# Side-chain replacements in a nanobody against an ankyrin repeat protein

Target, an ankyrin repeat family protein from the spotted fever group: MEEQEKQQQNLKLDELKYNQLILVIKESQEEEAENLVKELNGDTLNKIDDNGDTALTYAASKSLSKVCMQLIPLMSAPAINTITKTYGTIALTCAAWKG

Starting nanobody, numbered sequentially along its chain: QVQLVESGGGLVQPGGSLRLSCVASGFTFDPNVVSAMGWFRQAPGKEREGLSRIWLDGGGTTSYSDSVKGRFTISRDNAKNTVYLQMNSLKPEDTAVYYCARKELRGGSYTLTTYWGQGTQVTVSS

All structures and outcomes here were computed predictions, not measurements from an assay.

## 1. L105I + G107E

L105I + G107E was likely a large improvement on the starting design. The start could not be placed reliably on the target, but the mutant could. In its CDR3 loop, I105 lay against N19, I22 and L23 of a target helix, and E107 touched target N19 despite the like charge of nearby target E15. Replacing glycine may have stiffened the loop, although neither replacement was tested alone. Both were carried forward.

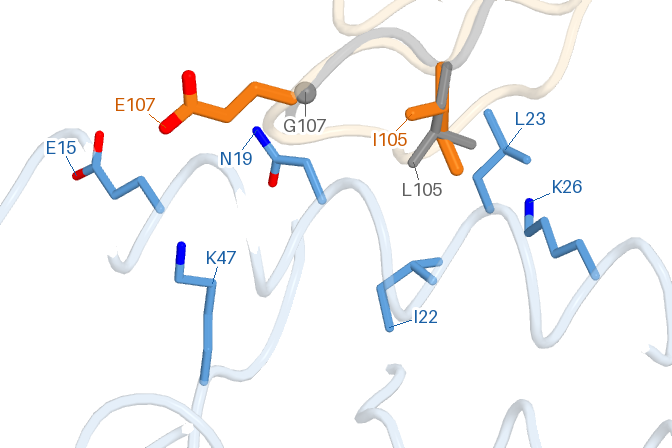
L105I + G107E, with old side chains gray, new ones orange, and target residues including E15, N19, I22 and L23 blue. The close-ups each come from a single predicted structure, whose polar contacts are dashed; a bond that most other predictions lack is treated as absent in the text.

## 2. W55H + K103R

Relative to the best design so far, W55H + K103R was predicted to bind far worse. W55 in CDR2 had covered target Q20, L23 and V24, while K103 in CDR3 had formed a salt bridge with target E27. The mutant had no reliable placement. Histidine offers less nonpolar surface than tryptophan, and arginine keeps lysine's charge but changes its geometry, so either could have contributed.

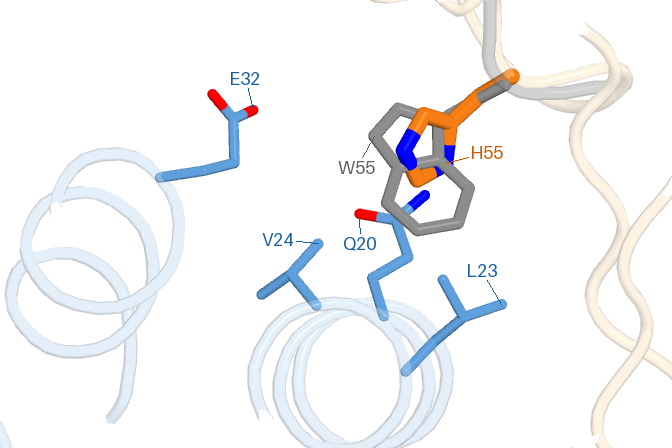
W55H laid onto the earlier pose, beside target Q20, L23 and V24.

## 3. I105S + Y110T

I105S + Y110T was expected to weaken the complex greatly. In CDR3, Y110 had rested against target Y18, N19, I22 and D49, with a hydrogen bond to target N19 and a backbone hydrogen bond to target K26. No convincing complex emerged. Threonine probably could not span the ring's footprint, and serine at 105 would offer little to hydrophobic target I22 and L23.

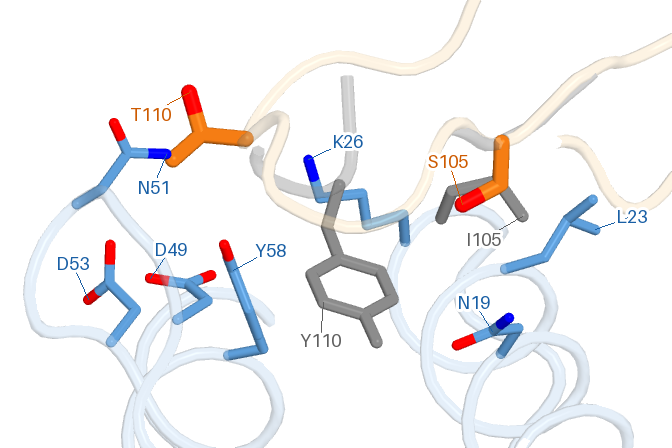
I105S + Y110T overlaid on the earlier pose, with target N19, L23, K26 and D49.

## 4. R53K + Y110R

Engineered into the best design so far, R53K + Y110R sharply loosened predicted binding. R53 in CDR2 had made a salt bridge with target E32, but the mutant's contacts were uncertain. Lysine retained the charge with less reach, while arginine at 110 put a flexible cation where an aromatic ring had been, possibly too near positive target K26.

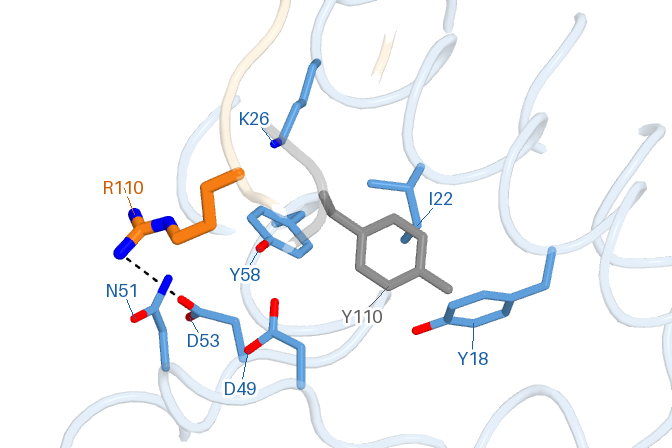
Y110R among target Y18, I22, K26, D49 and Y58.

## 5. E107I + S109F

When E107I + S109F was introduced, modelled binding was greatly weakened. Binder I107 still touched target N19 and removed the like-charge pairing with target E15. Nearby in CDR3, F109 kept serine's backbone hydrogen bond to target N51 and added packing against target D50 and N51. These apparently favorable contacts did not explain the loss.

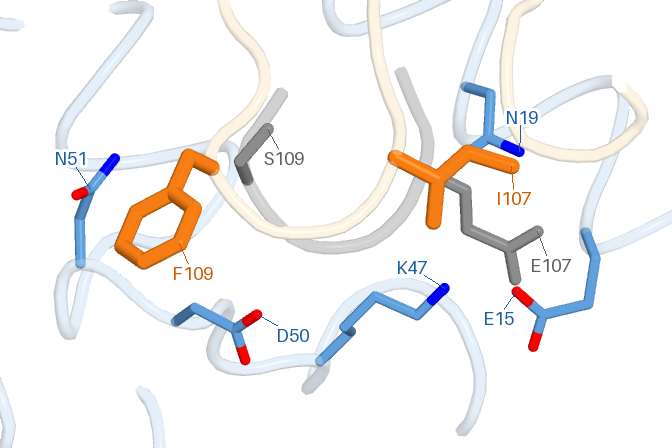
E107I + S109F near target E15, N19, D50 and N51.

## 6. V34I + T111Q

The binder with V34I + T111Q was a much weaker predicted hit than the best design so far. V34 in CDR1 had sat against target L16 and N19, whereas T111 in CDR3 had only grazed target K26. Both replacements added bulk, so crowding was plausible, but there was no dependable structure in which to check it.

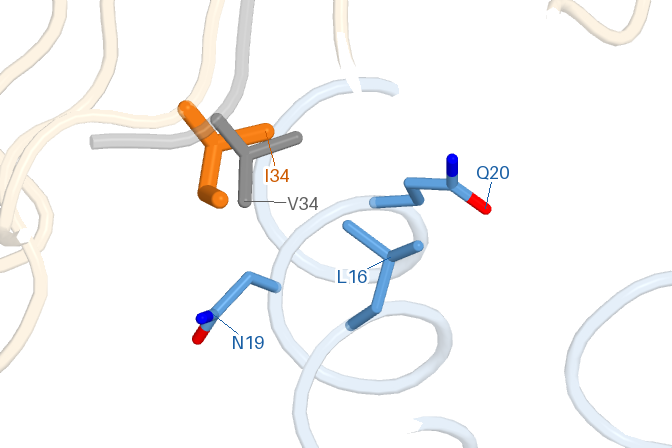
V34I beside target L16, N19 and Q20.

## 7. W55F + E107D

W55F + E107D was likely a setback. Binder F55 covered target Q20, L23 and V24, as tryptophan had. The shorter D107 stayed against target N19 and near E15, and gained a salt bridge with target K47. Elsewhere, binder I105 reached target K26, but binder S109 lost its backbone hydrogen bond to target N51. A shift in CDR3 may have cost more than the new salt bridge supplied.

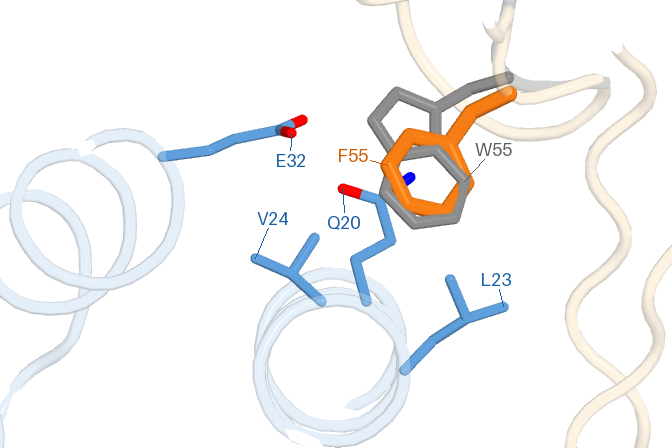
W55F with target Q20, L23, V24 and E32.

## 8. I105V + S109N

Compared with the best design so far, I105V + S109N was predicted to bind much less well. Its position on the target was unresolved. Valine removed a carbon from the side chain that had met target N19, I22 and L23, perhaps loosening that fit. Binder S109 had bonded to target N51 through its backbone, which asparagine could also do in principle, so its part was unclear.

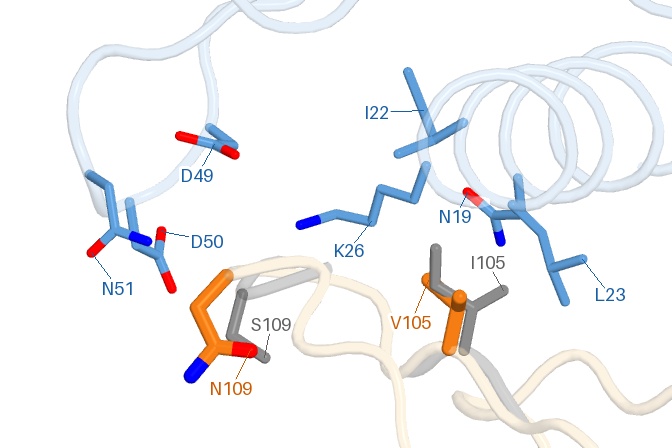
I105V + S109N with target N19, I22, L23 and N51.

## 9. I105Y + S109D

I105Y + S109D was expected to leave the complex far weaker. No trustworthy arrangement was found. Tyrosine may have been too large for isoleucine's place against target I22 and L23. Aspartate at 109 also brought negative charge toward the target loop carrying D49 and D50, a possible source of repulsion.

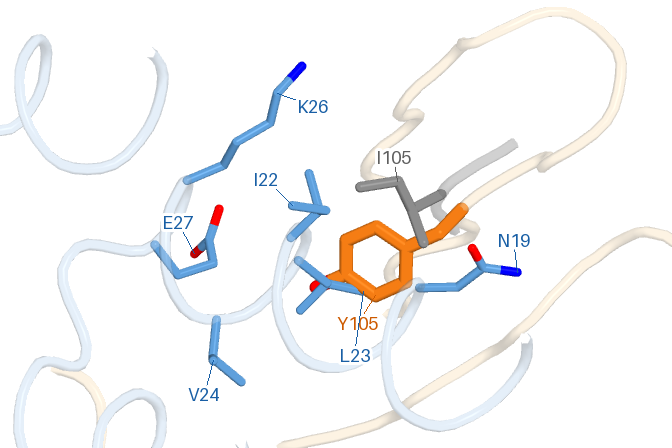
I105Y laid onto the earlier pose, against target N19, I22, L23 and K26.

## 10. W55H + Y110R

Built into the best design so far, W55H + Y110R loosened computed binding severely. Each replacement had already fared poorly with another partner, and together they again gave no clear binding mode. The pair probably weakened two packing sites at once, one over target L23 and V24 and the other over target Y18 and I22.

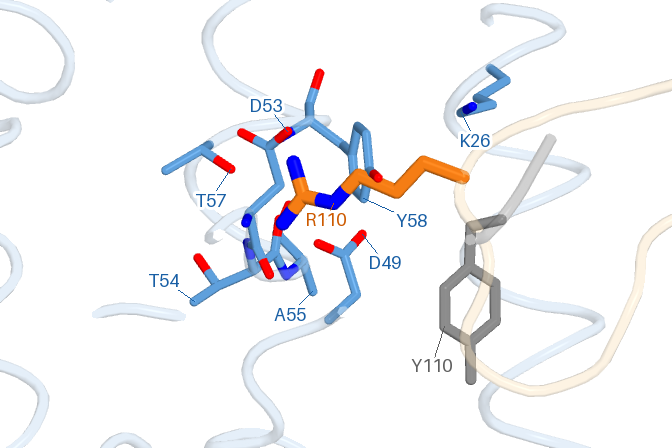
Y110R superimposed on the earlier pose, near target K26, D49, D53 and Y58.

## 11. W55Q + D57I

With W55Q + D57I introduced, predicted binding fell steeply. The mutant could not be positioned with confidence. In CDR2, D57 had only brushed target L16 and Q20, so it had little direct contact to lose. Exchanging the broad ring at 55 for flexible, polar glutamine offered a readier explanation, though isoleucine might also have altered the loop.

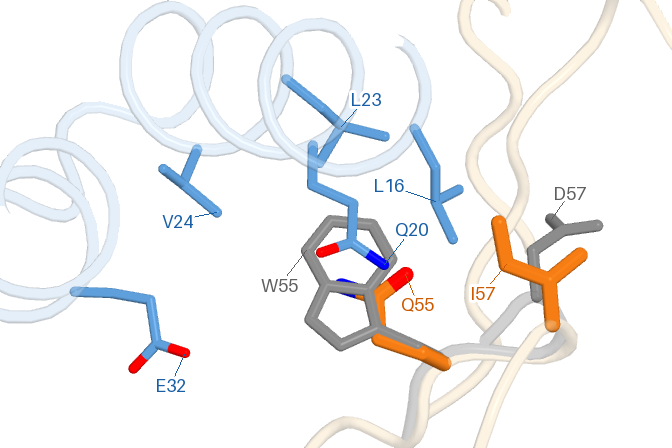
W55Q + D57I overlaid on the earlier pose, with target L16, Q20, L23 and V24.

## 12. R53H + K103H

The binder carrying R53H + K103H was predicted to be a far weaker hit. Binder R53 and K103 had paired with target E32 and E27, respectively, and the mutant had no well-defined placement. Histidine is shorter than either residue and mostly uncharged at neutral pH, so it probably sustained neither salt bridge.

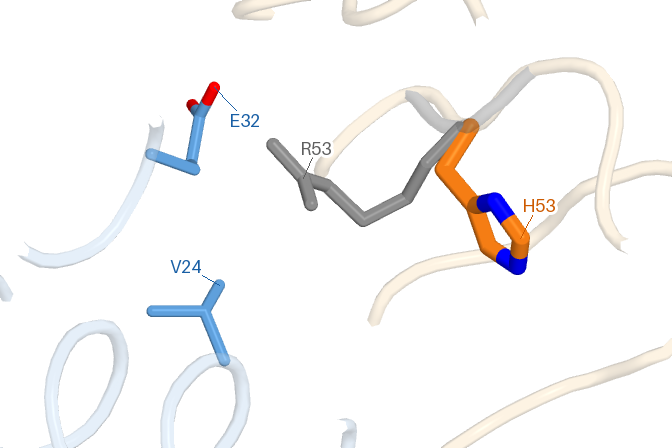
R53H laid onto the earlier pose, near target V24 and E32.

## 13. W55S + L112R

W55S + L112R was likely a major setback. L112 in CDR3 had nestled against target L23, K26 and E27, sharing L23 with binder W55. The new contacts could not be established. Serine presumably left much of this nonpolar surface uncovered, and any attraction between the new arginine and target E27 may have been offset by neighboring K26.

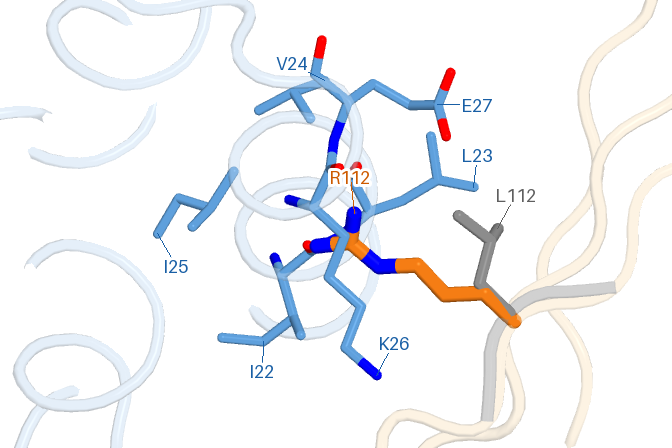
L112R superimposed on the earlier pose, beside target L23, K26 and E27.

## 14. W55F + I105L

Relative to the best design so far, W55F + I105L was predicted to bind better. Binder F55 retained the contacts with target Q20, L23 and V24. Leucine, the starting residue at 105, kept those with target N19, I22 and L23 and also reached K26. Binder R53 gained packing and a salt bridge with target E27, and binder Y110 met target K47. In exchange, binder V34 lost touch with target L16, and binder L112 with target E27.

The smaller ring and differently branched side chain may have let the loops settle more favorably. Since W55F had also appeared in a losing mutant, it could not take the credit alone. Both replacements were carried forward, alongside E107.

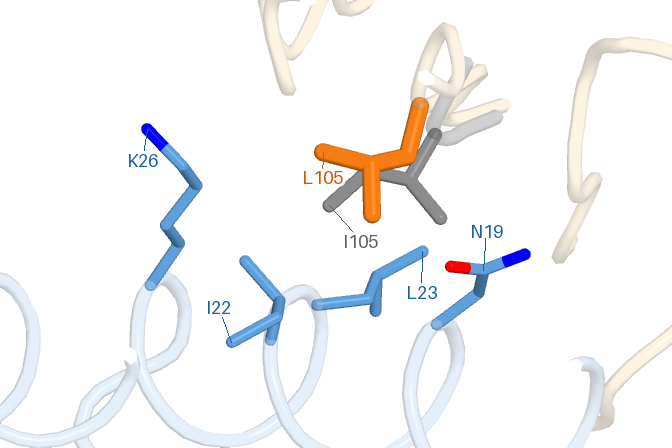
I105L against target N19, I22, L23 and K26.

## 15. F55N + Y110W

F55N + Y110W was expected to weaken the complex severely. Binder Y110 had by now been surrounded by target Y18, N19, I22, K47, D49 and Y58, hydrogen bonding to N19 and K47. The mutant gave no credible complex. Tryptophan, though aromatic, is bulkier and lacks the hydroxyl, so it may have fitted poorly, while asparagine at 55 probably gave up hydrophobic packing.

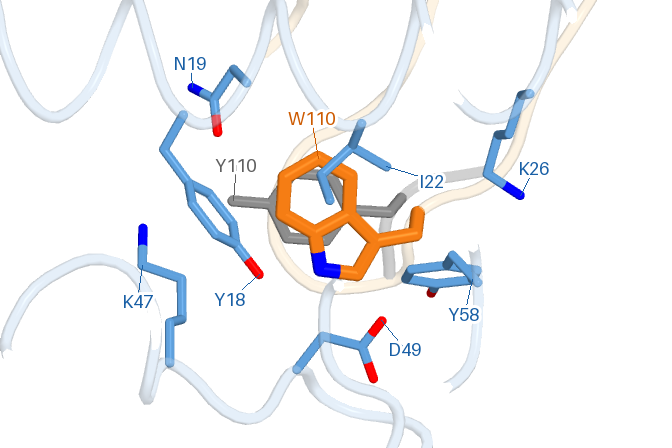
Y110W overlaid on the earlier pose, among target Y18, N19, I22, K47 and Y58.

## 16. R53A + F55R

Engineered into the best design so far, R53A + F55R greatly loosened modelled binding. The binding mode became uncertain. Alanine could not replace the salt bridges from binder R53 to target E27 and E32. Arginine at 55 did not compensate, perhaps because it put charge where phenylalanine had covered nonpolar target L23 and V24.

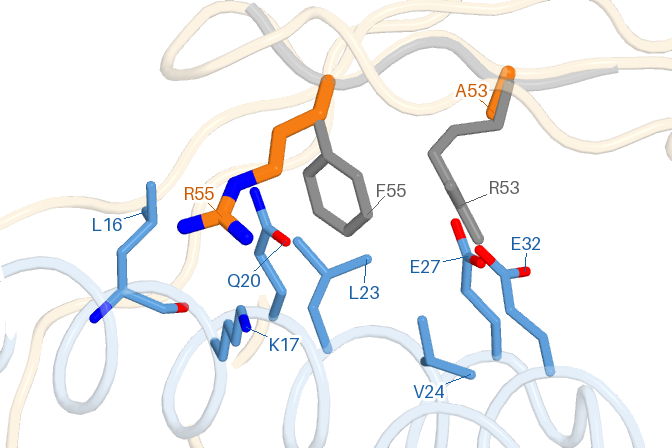
R53A + F55R laid onto the earlier pose, with target L23, V24, E27 and E32.

## 17. D57L + L105N

When D57L + L105N was introduced, binding was predicted to be much weaker. No reliable structure showed whether leucine improved on binder D57's glancing contact with target L16 and Q20. At 105, asparagine was close to leucine in size, but its polar amide was probably a poor partner for target I22 and L23.

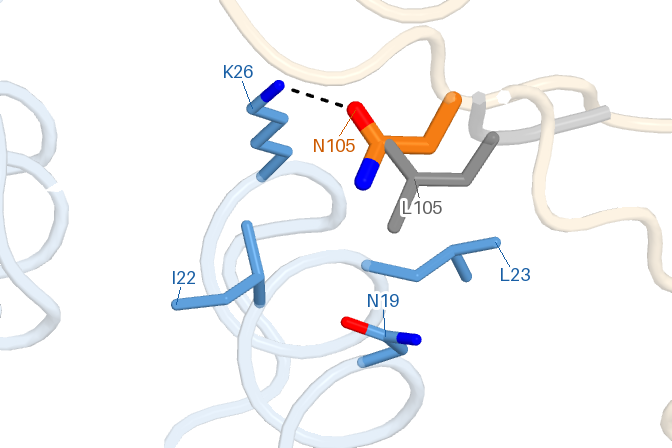
L105N beside target N19, I22, L23 and K26.

## 18. F55W + S109D

The binder with F55W + S109D was a weaker predicted hit than the best design so far. Binder W55 still covered target Q20, L23 and V24, and D109 kept the backbone hydrogen bond to target N51. Binder L112 regained target E27, while binder R53 lost its packing and salt bridge there. The larger ring may have hindered that pairing, although the added negative charge could also have mattered.

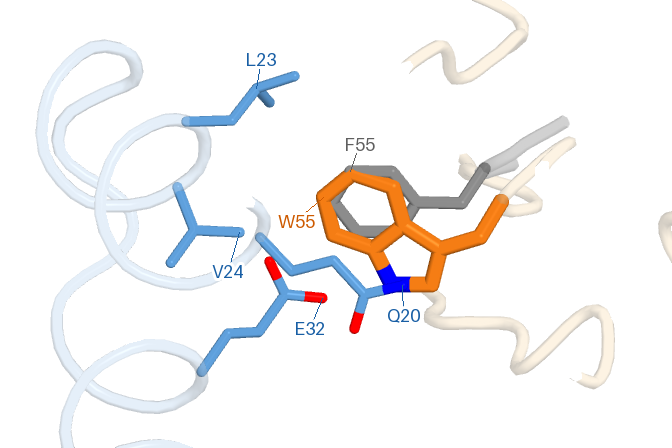
F55W near target Q20, L23, V24 and E32.

## 19. F55W + D57Q

F55W + D57Q was likely a large setback. Tryptophan kept phenylalanine's target partners, and binder Q57 rested on target L16, which aspartate had only skimmed. Target E27 again gained binder L112 and lost binder R53, a recurrence that pointed to the shared tryptophan. Binder Y110 also lost its packing against target K47. The steeper drop hinted that D57 mattered more than its sparse contacts suggested.

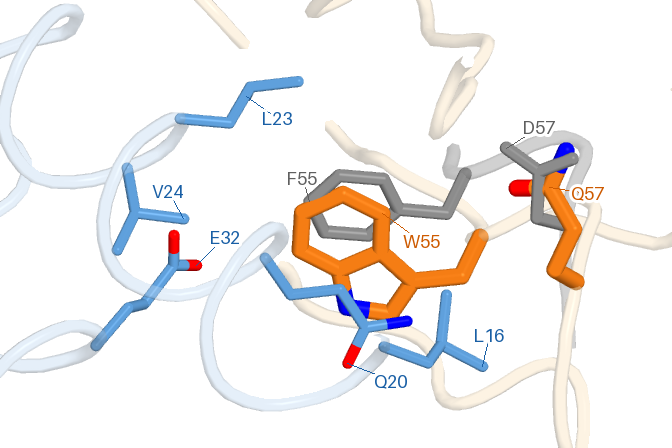
F55W + D57Q with target L16, Q20, L23 and V24.

## What this target wants from a binder

The best design overall was mutant 14: QVQLVESGGGLVQPGGSLRLSCVASGFTFDPNVVSAMGWFRQAPGKEREGLSRIFLDGGGTTSYSDSVKGRFTISRDNAKNTVYLQMNSLKPEDTAVYYCARKELREGSYTLTTYWGQGTQVTVSS

It differed from the start by W55F + G107E, since position 105 had returned to leucine. It was predicted to bind far better than the start, with moderate confidence in the modelled interface.

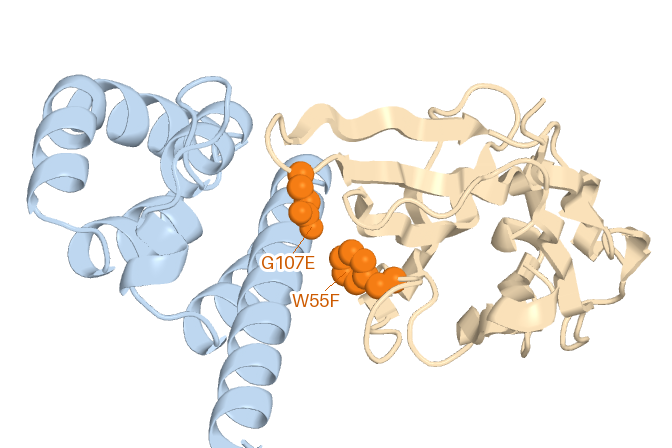
The final complex, with the target pale blue, the binder pale orange, and the side chains from W55F + G107E as orange spheres.

Every mutant carried two replacements, so preferences at single positions remained inferences. The predictions favored hydrophobic cover for the target helix around I22, L23 and V24, supplied by binder F55, L105 and L112, with binder V34 against target N19. Tryptophan at 55 and isoleucine at 105 were workable, though less favored as a pair. At binder position 110, they favored tyrosine, which combined broad ring packing with hydrogen bonds to target N19 and K47.

Around that core, the predictions favored long, positive side chains at binder 53 and 103, with both facing target E27 and R53 also reaching target E32. Framework S63 added a hydrogen bond to target E32. They also favored glutamate at binder 107, aspartate at 57, and the small G108 and S109, whose backbones bonded to target D50 and N51.

The predictions disfavored mutants with polar or charged residues at binder 55, smaller, polar or much bulkier ones at 105, or any of the replacements tried at 53, 103, 109, 110 and 112. An added contact or salt bridge was not in itself enough to improve predicted binding.